Side-chain substitutions in a minibinder against a Thiotrichales glyoxalase

The target was a glyoxalase from Thiotrichales, or possibly one domain of it. The site lay mainly on its β-strands and neighbouring loops, a surface rich in aromatic and aliphatic side chains with some charged ones among them. All structures and binding effects described here were computed, and none was measured.

Target sequence: MLETLKKPGRFCWNGLVTHDVDGAKQFYSELFGWQMEDTVCGEMSLTILSVDGDEIGDIMKMPEDVGETPSMWGGYVTVEDVDLSAARAVKMGGAICVPAQDIPDCGRFCVIKDPQGAMLSLFSHSK

Starting binder sequence: KKKKEYMALMWAMQLYAYLREIDEEAAKKVLKYIKKLSKSDDKEFRKVVKSLLKKGIEIFEEEN

The binder had 64 residues in three helices. Helix 1 ran along the target's strands, while helices 2 and 3 touched mostly loops and strand edges. Each candidate was made from the best design so far and compared with it.

Candidate 1. M10F and M13W enlarged two side chains on helix 1. Binder M10 had rested against target Y76, I103, F109 and F123, and binder M13 against target V98. Predicted binding was about the same, and the pair was not kept. The phenylalanine lost F123 and the tryptophan still touched only V98, so the added bulk found no new partners.

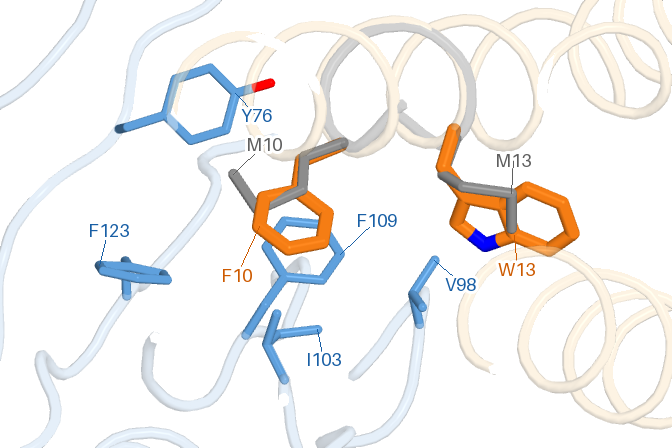
M10F and M13W near target Y76, V98, I103, F109 and F123, with old side chains in gray, new ones in orange and target residues in blue. The close-ups each come from a single predicted structure, whose polar contacts are dashed; only those that persist from model to model count as bonds in the text.

Candidate 2. L15S and L52K replaced two leucines, the first in contact with target V17, M62 and M72, the second with target Q101 and F109. This candidate was predicted to bind more weakly and was dropped. Its position on the target was uncertain. Losing nonpolar surface at either site could explain the result, but the two effects could not be separated.

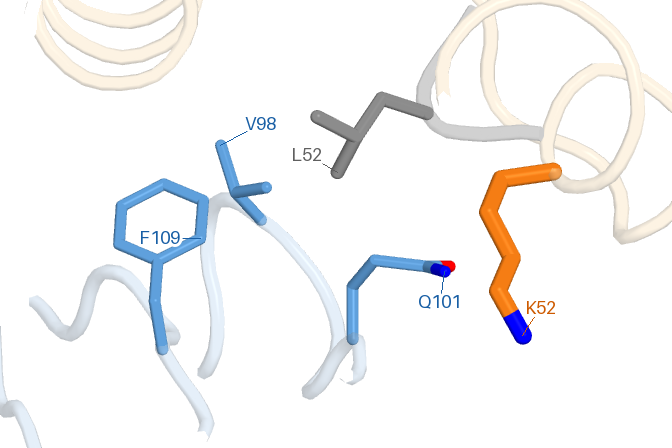
L52K, laid onto the earlier design's pose, with target V98, Q101 and F109.

Candidate 3. S51H altered a helix 3 serine that formed a hydrogen bond with target Q101. The substitution left predicted binding essentially unchanged and was not adopted. No reliable placement emerged, so it was unclear whether histidine kept the bond.

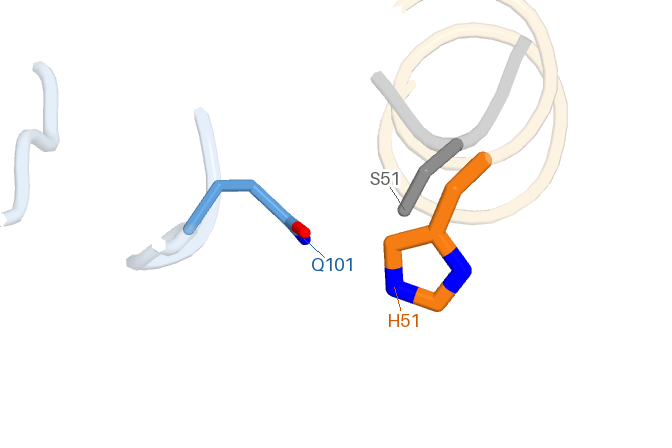
S51H beside target Q101.

Candidate 4. D23Q changed a binder loop residue with no steady target contact, and V48E changed a helix 3 valine that lay against target P104. Weaker binding was predicted, and both were discarded. The complex could not be modelled with confidence. A carboxylate may have suited the proline poorly, especially with target D105 next to it, but the loop substitution could also have been responsible.

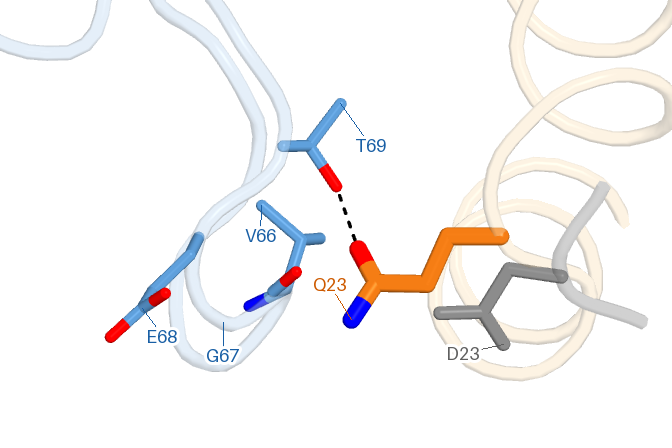
D23Q with target V66, G67, E68 and T69.

Candidate 5. F45I put a branched aliphatic side chain in place of a helix 3 ring that touched target C41. The candidate was predicted to bind about as tightly as the starting design, which was retained. The isoleucine made no lasting contact with the target, suggesting that the ring's contact had contributed little.

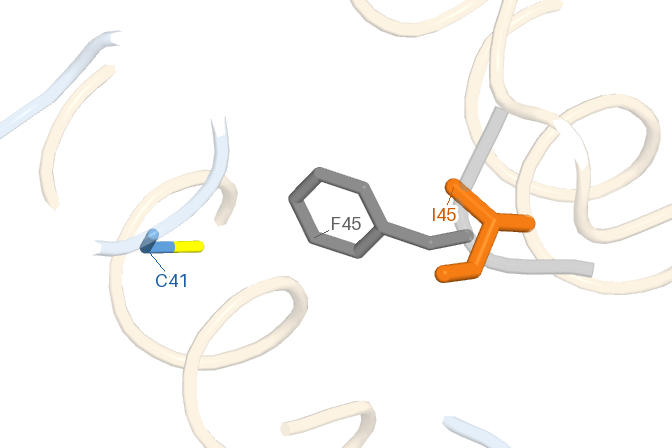
F45I near target C41.

Candidate 6. L15I exchanged the leucine that met target V17, M62 and M72 for its isomer. Predicted binding hardly moved, and the leucine stayed. Isoleucine kept V17 and M62 but lost M72, and the backbone of binder W11 lost a hydrogen bond to target Y76. The patch appeared to tolerate a differently shaped nonpolar side chain.

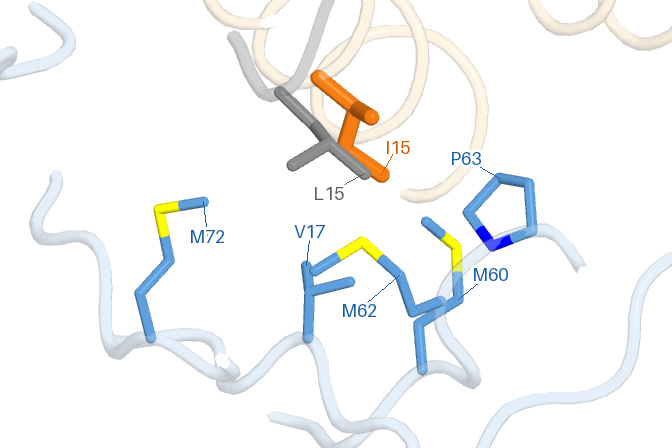
L15I among target V17, M60, M62, P63 and M72.

Candidate 7. D23I replaced the loop aspartate, which had no regular partner on the target. The resulting binder was predicted to bind more weakly and was set aside. It had no dependable pose, and contacts did not explain the loss. Since both candidates lacking D23 fared worse, the aspartate may have supported the binder's own turn between helices 1 and 2.

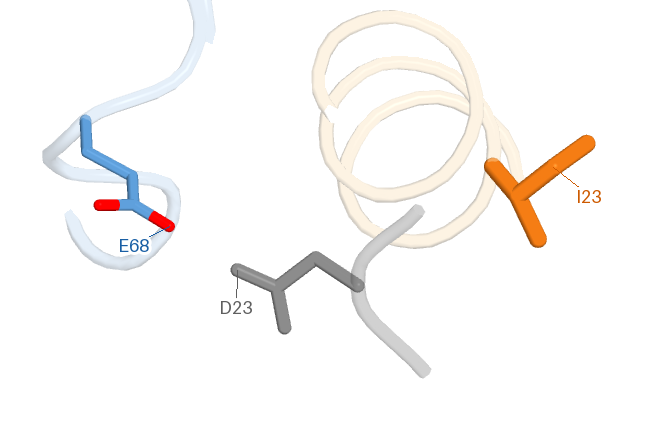
D23I, laid onto the earlier design's pose, near target E68.

Candidate 8. A17L and F45L introduced leucines where binder A17 had touched target M119 and binder F45 had touched target C41. The prediction was for weaker binding, so neither was kept. The binding arrangement was unresolved. Because position 45 had tolerated isoleucine, crowding at position 17 was a plausible cause, although A17L was never tested alone.

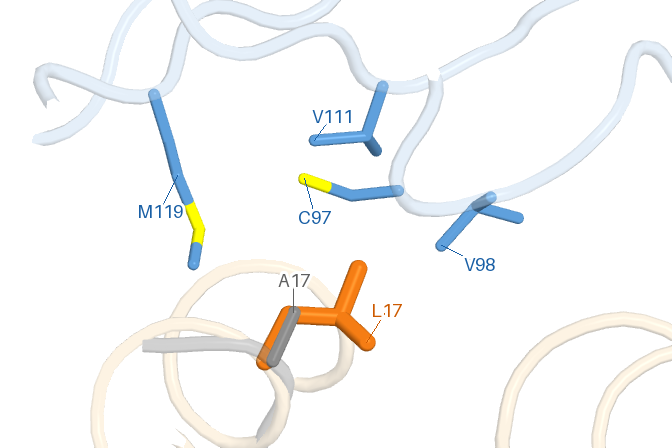
A17L with target C97, V98, V111 and M119.

Candidate 9. M10K placed a charge at the position that contacted target Y76, I103, F109 and F123. It was predicted to bind more weakly, and methionine was retained. No trustworthy pose was obtained. Lysine resembles methionine in shape, but its ammonium group would be costly to remove from water in so hydrophobic a pocket.

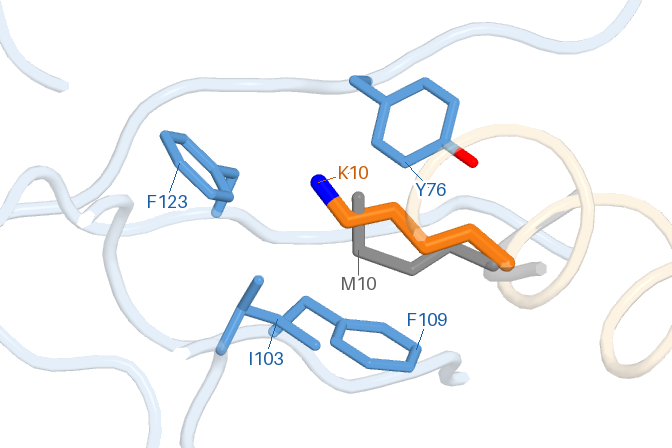
M10K with target Y76, I103, F109 and F123.

Candidate 10. K4R changed a helix 1 lysine that lay on target I48 and formed a salt bridge with target E55. This candidate was predicted to bind more tightly and became the best design so far. Arginine kept both interactions, added a salt bridge to target E37 and reached target L46. Its broad guanidinium group probably suited a spot where two carboxylates could be engaged at once.

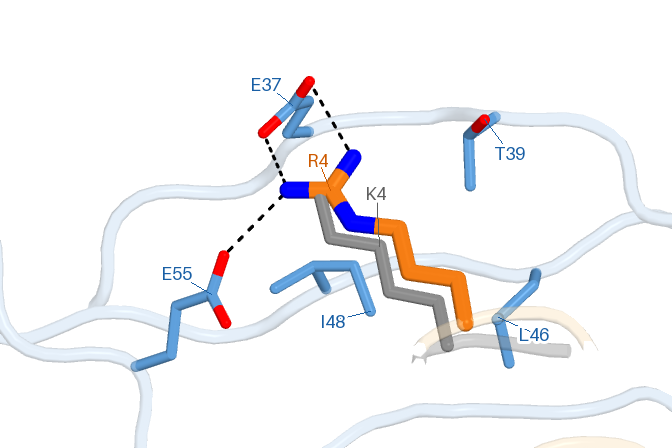
K4R with target E37, T39, L46, I48 and E55.

Candidate 11. E5F, made in the design carrying R4, replaced a glutamate whose only contact was target C41. Much tighter binding was predicted, and the substitution was carried forward. The phenylalanine settled against target T39, V40, C41, M44 and L46. The likely reason was that a ring could cover this largely nonpolar patch, which offered no positive partner for a carboxylate. The gain came despite the loss of a salt bridge between binder K2 and target D105, and despite binder K3 moving close to the like-charged target K6.

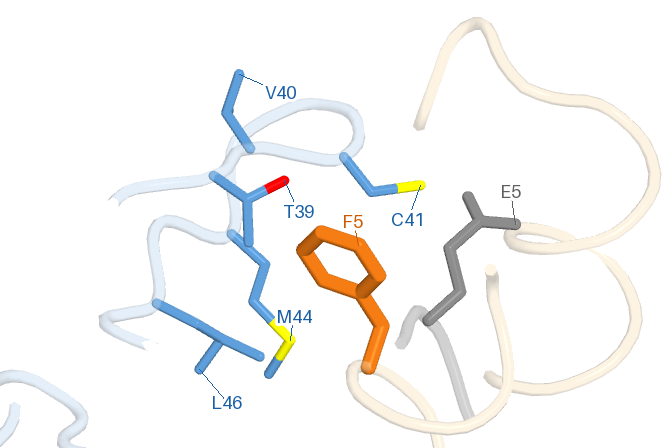
E5F with target T39, V40, C41, M44 and L46.

Candidate 12. A8L enlarged a helix 1 alanine that sat against target M44 and L46. The candidate was predicted to bind far more weakly, and the design with R4 and F5 stood. Leucine touched target C41, M44 and M60 but lost L46, while binder K2 and K3 lost contacts with target C41 and F123, respectively. The larger side chain probably disturbed the close seating of the helix, even though it reached new residues.

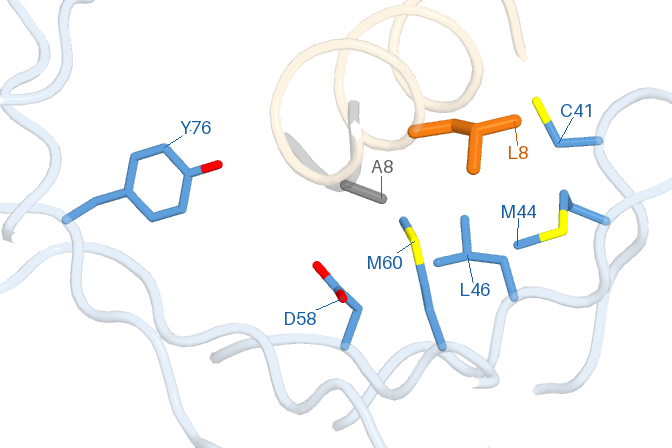
A8L with target C41, M44, L46, D58, M60 and Y76.

Candidate 13. L9W substituted the next residue, a leucine in contact with target M44. Predicted binding weakened sharply, and leucine was kept. Tryptophan held M44 and reached target F109. However, binder A8 lost target M44, binder M13 lost F109, and binder A17 lost target C97. The indole may have gained its contact by displacing its neighbours.

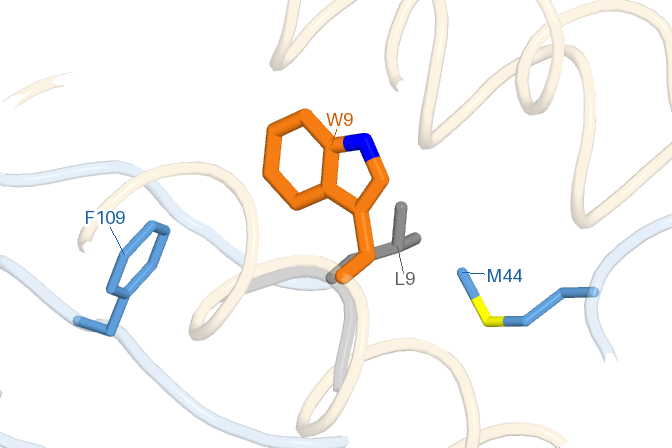
L9W with target M44 and F109.

Candidate 14. M10R replaced the methionine, which in the best design so far touched target Y76, F109 and F123. The arginine variant was predicted to bind much more weakly and was not taken further. It retained all three contacts and added target I103, but formed no salt bridge. As with lysine, burying an unpaired charge was the probable cost, and touching more residues did not offset it.

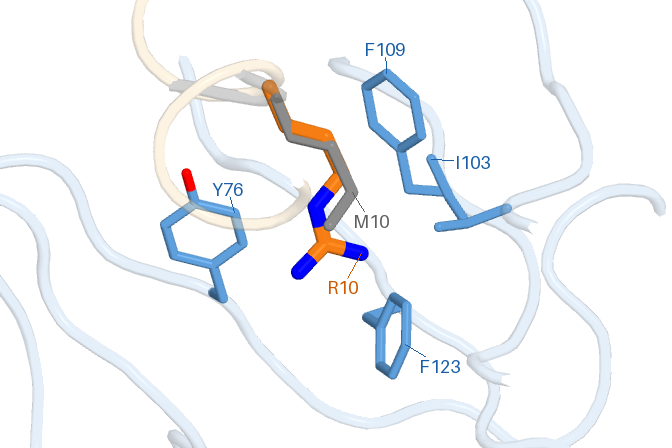
M10R with target Y76, I103, F109 and F123.

Candidate 15. M7F and M10I replaced two methionines on helix 1. Both had touched target Y76 and F123, with binder M7 also meeting target W13 and binder M10 meeting target F109. Together the substitutions were predicted to tighten binding, and this became the best design so far. Binder F7 kept its partners, including a backbone hydrogen bond to Y76, and added target M1. Binder I10 kept its partners and added target I103. Less flexible hydrophobic side chains may have fitted this aromatic surface better, but neither substitution could be credited alone.

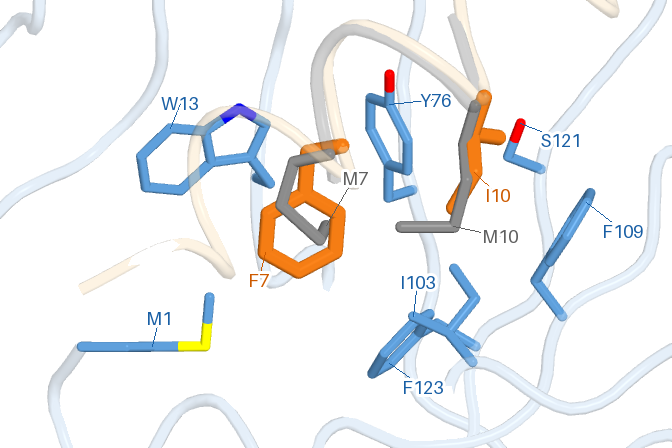
M7F and M10I with target M1, W13, Y76, I103, F109, S121 and F123.

Candidate 16. W11M replaced a tryptophan that contacted target G15, V17, M60, M72, W73 and G74 and formed a hydrogen bond with the G15 backbone. No appreciable change in binding was predicted, and tryptophan remained. Methionine lost G15 and W73 but kept the other four partners and a backbone hydrogen bond to target Y76. Elsewhere, binder L15 gained target M72, and binder F60 gained target C97 and V98. These gains may have compensated, or the indole may have mattered less than its contacts suggested.

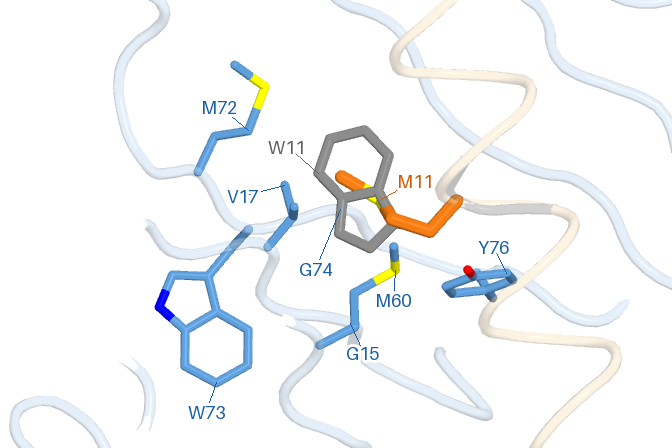
W11M with target G15, V17, M60, M72, W73, G74 and Y76.

The best design overall was candidate 15, carrying K4R, E5F, M7F and M10I. It was predicted to bind far more tightly than the starting design, and its interface was modelled with confidence.

Final binder sequence: KKKRFYFALIWAMQLYAYLREIDEEAAKKVLKYIKKLSKSDDKEFRKVVKSLLKKGIEIFEEEN

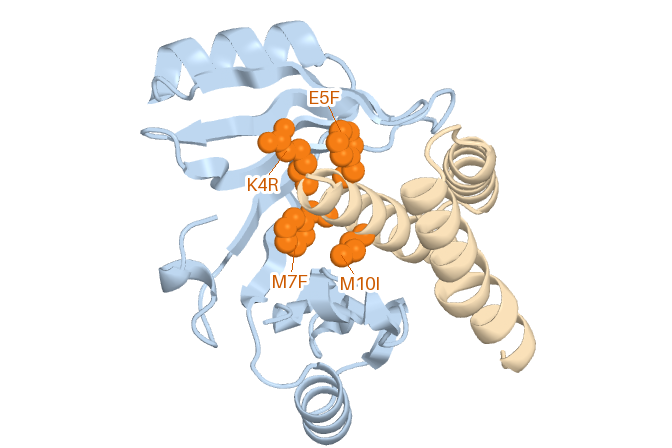
The final complex, with the target in pale blue, the binder in pale orange and the side chains that differ from the start as orange spheres.

For this target, the predictions favored a closely seated helix 1 with a hydrophobic face. At binder position 4 they favored arginine, bridging target E37 and E55. At position 5 they favored phenylalanine on the patch from target T39 to L46, the largest gain from a single substitution. Phenylalanine at 7 and isoleucine at 10 were favored as a pair against the aromatic cluster of target W13, Y76, F109 and F123. Binder positions 11 and 15 each tolerated another nonpolar side chain. Binder Q14, Y18 and E21 extended the interface to target S121, M119 and K113, respectively, but were not varied, and no substitution in helix 3 improved predicted binding.

The predictions argued against a positive charge at binder position 10, against more bulk at positions 8 and 9, and against replacing D23 with isoleucine. With less certainty, because the substitutions came in pairs, they also disfavored a larger residue at 17 and polar or charged residues at 15, 48 and 52.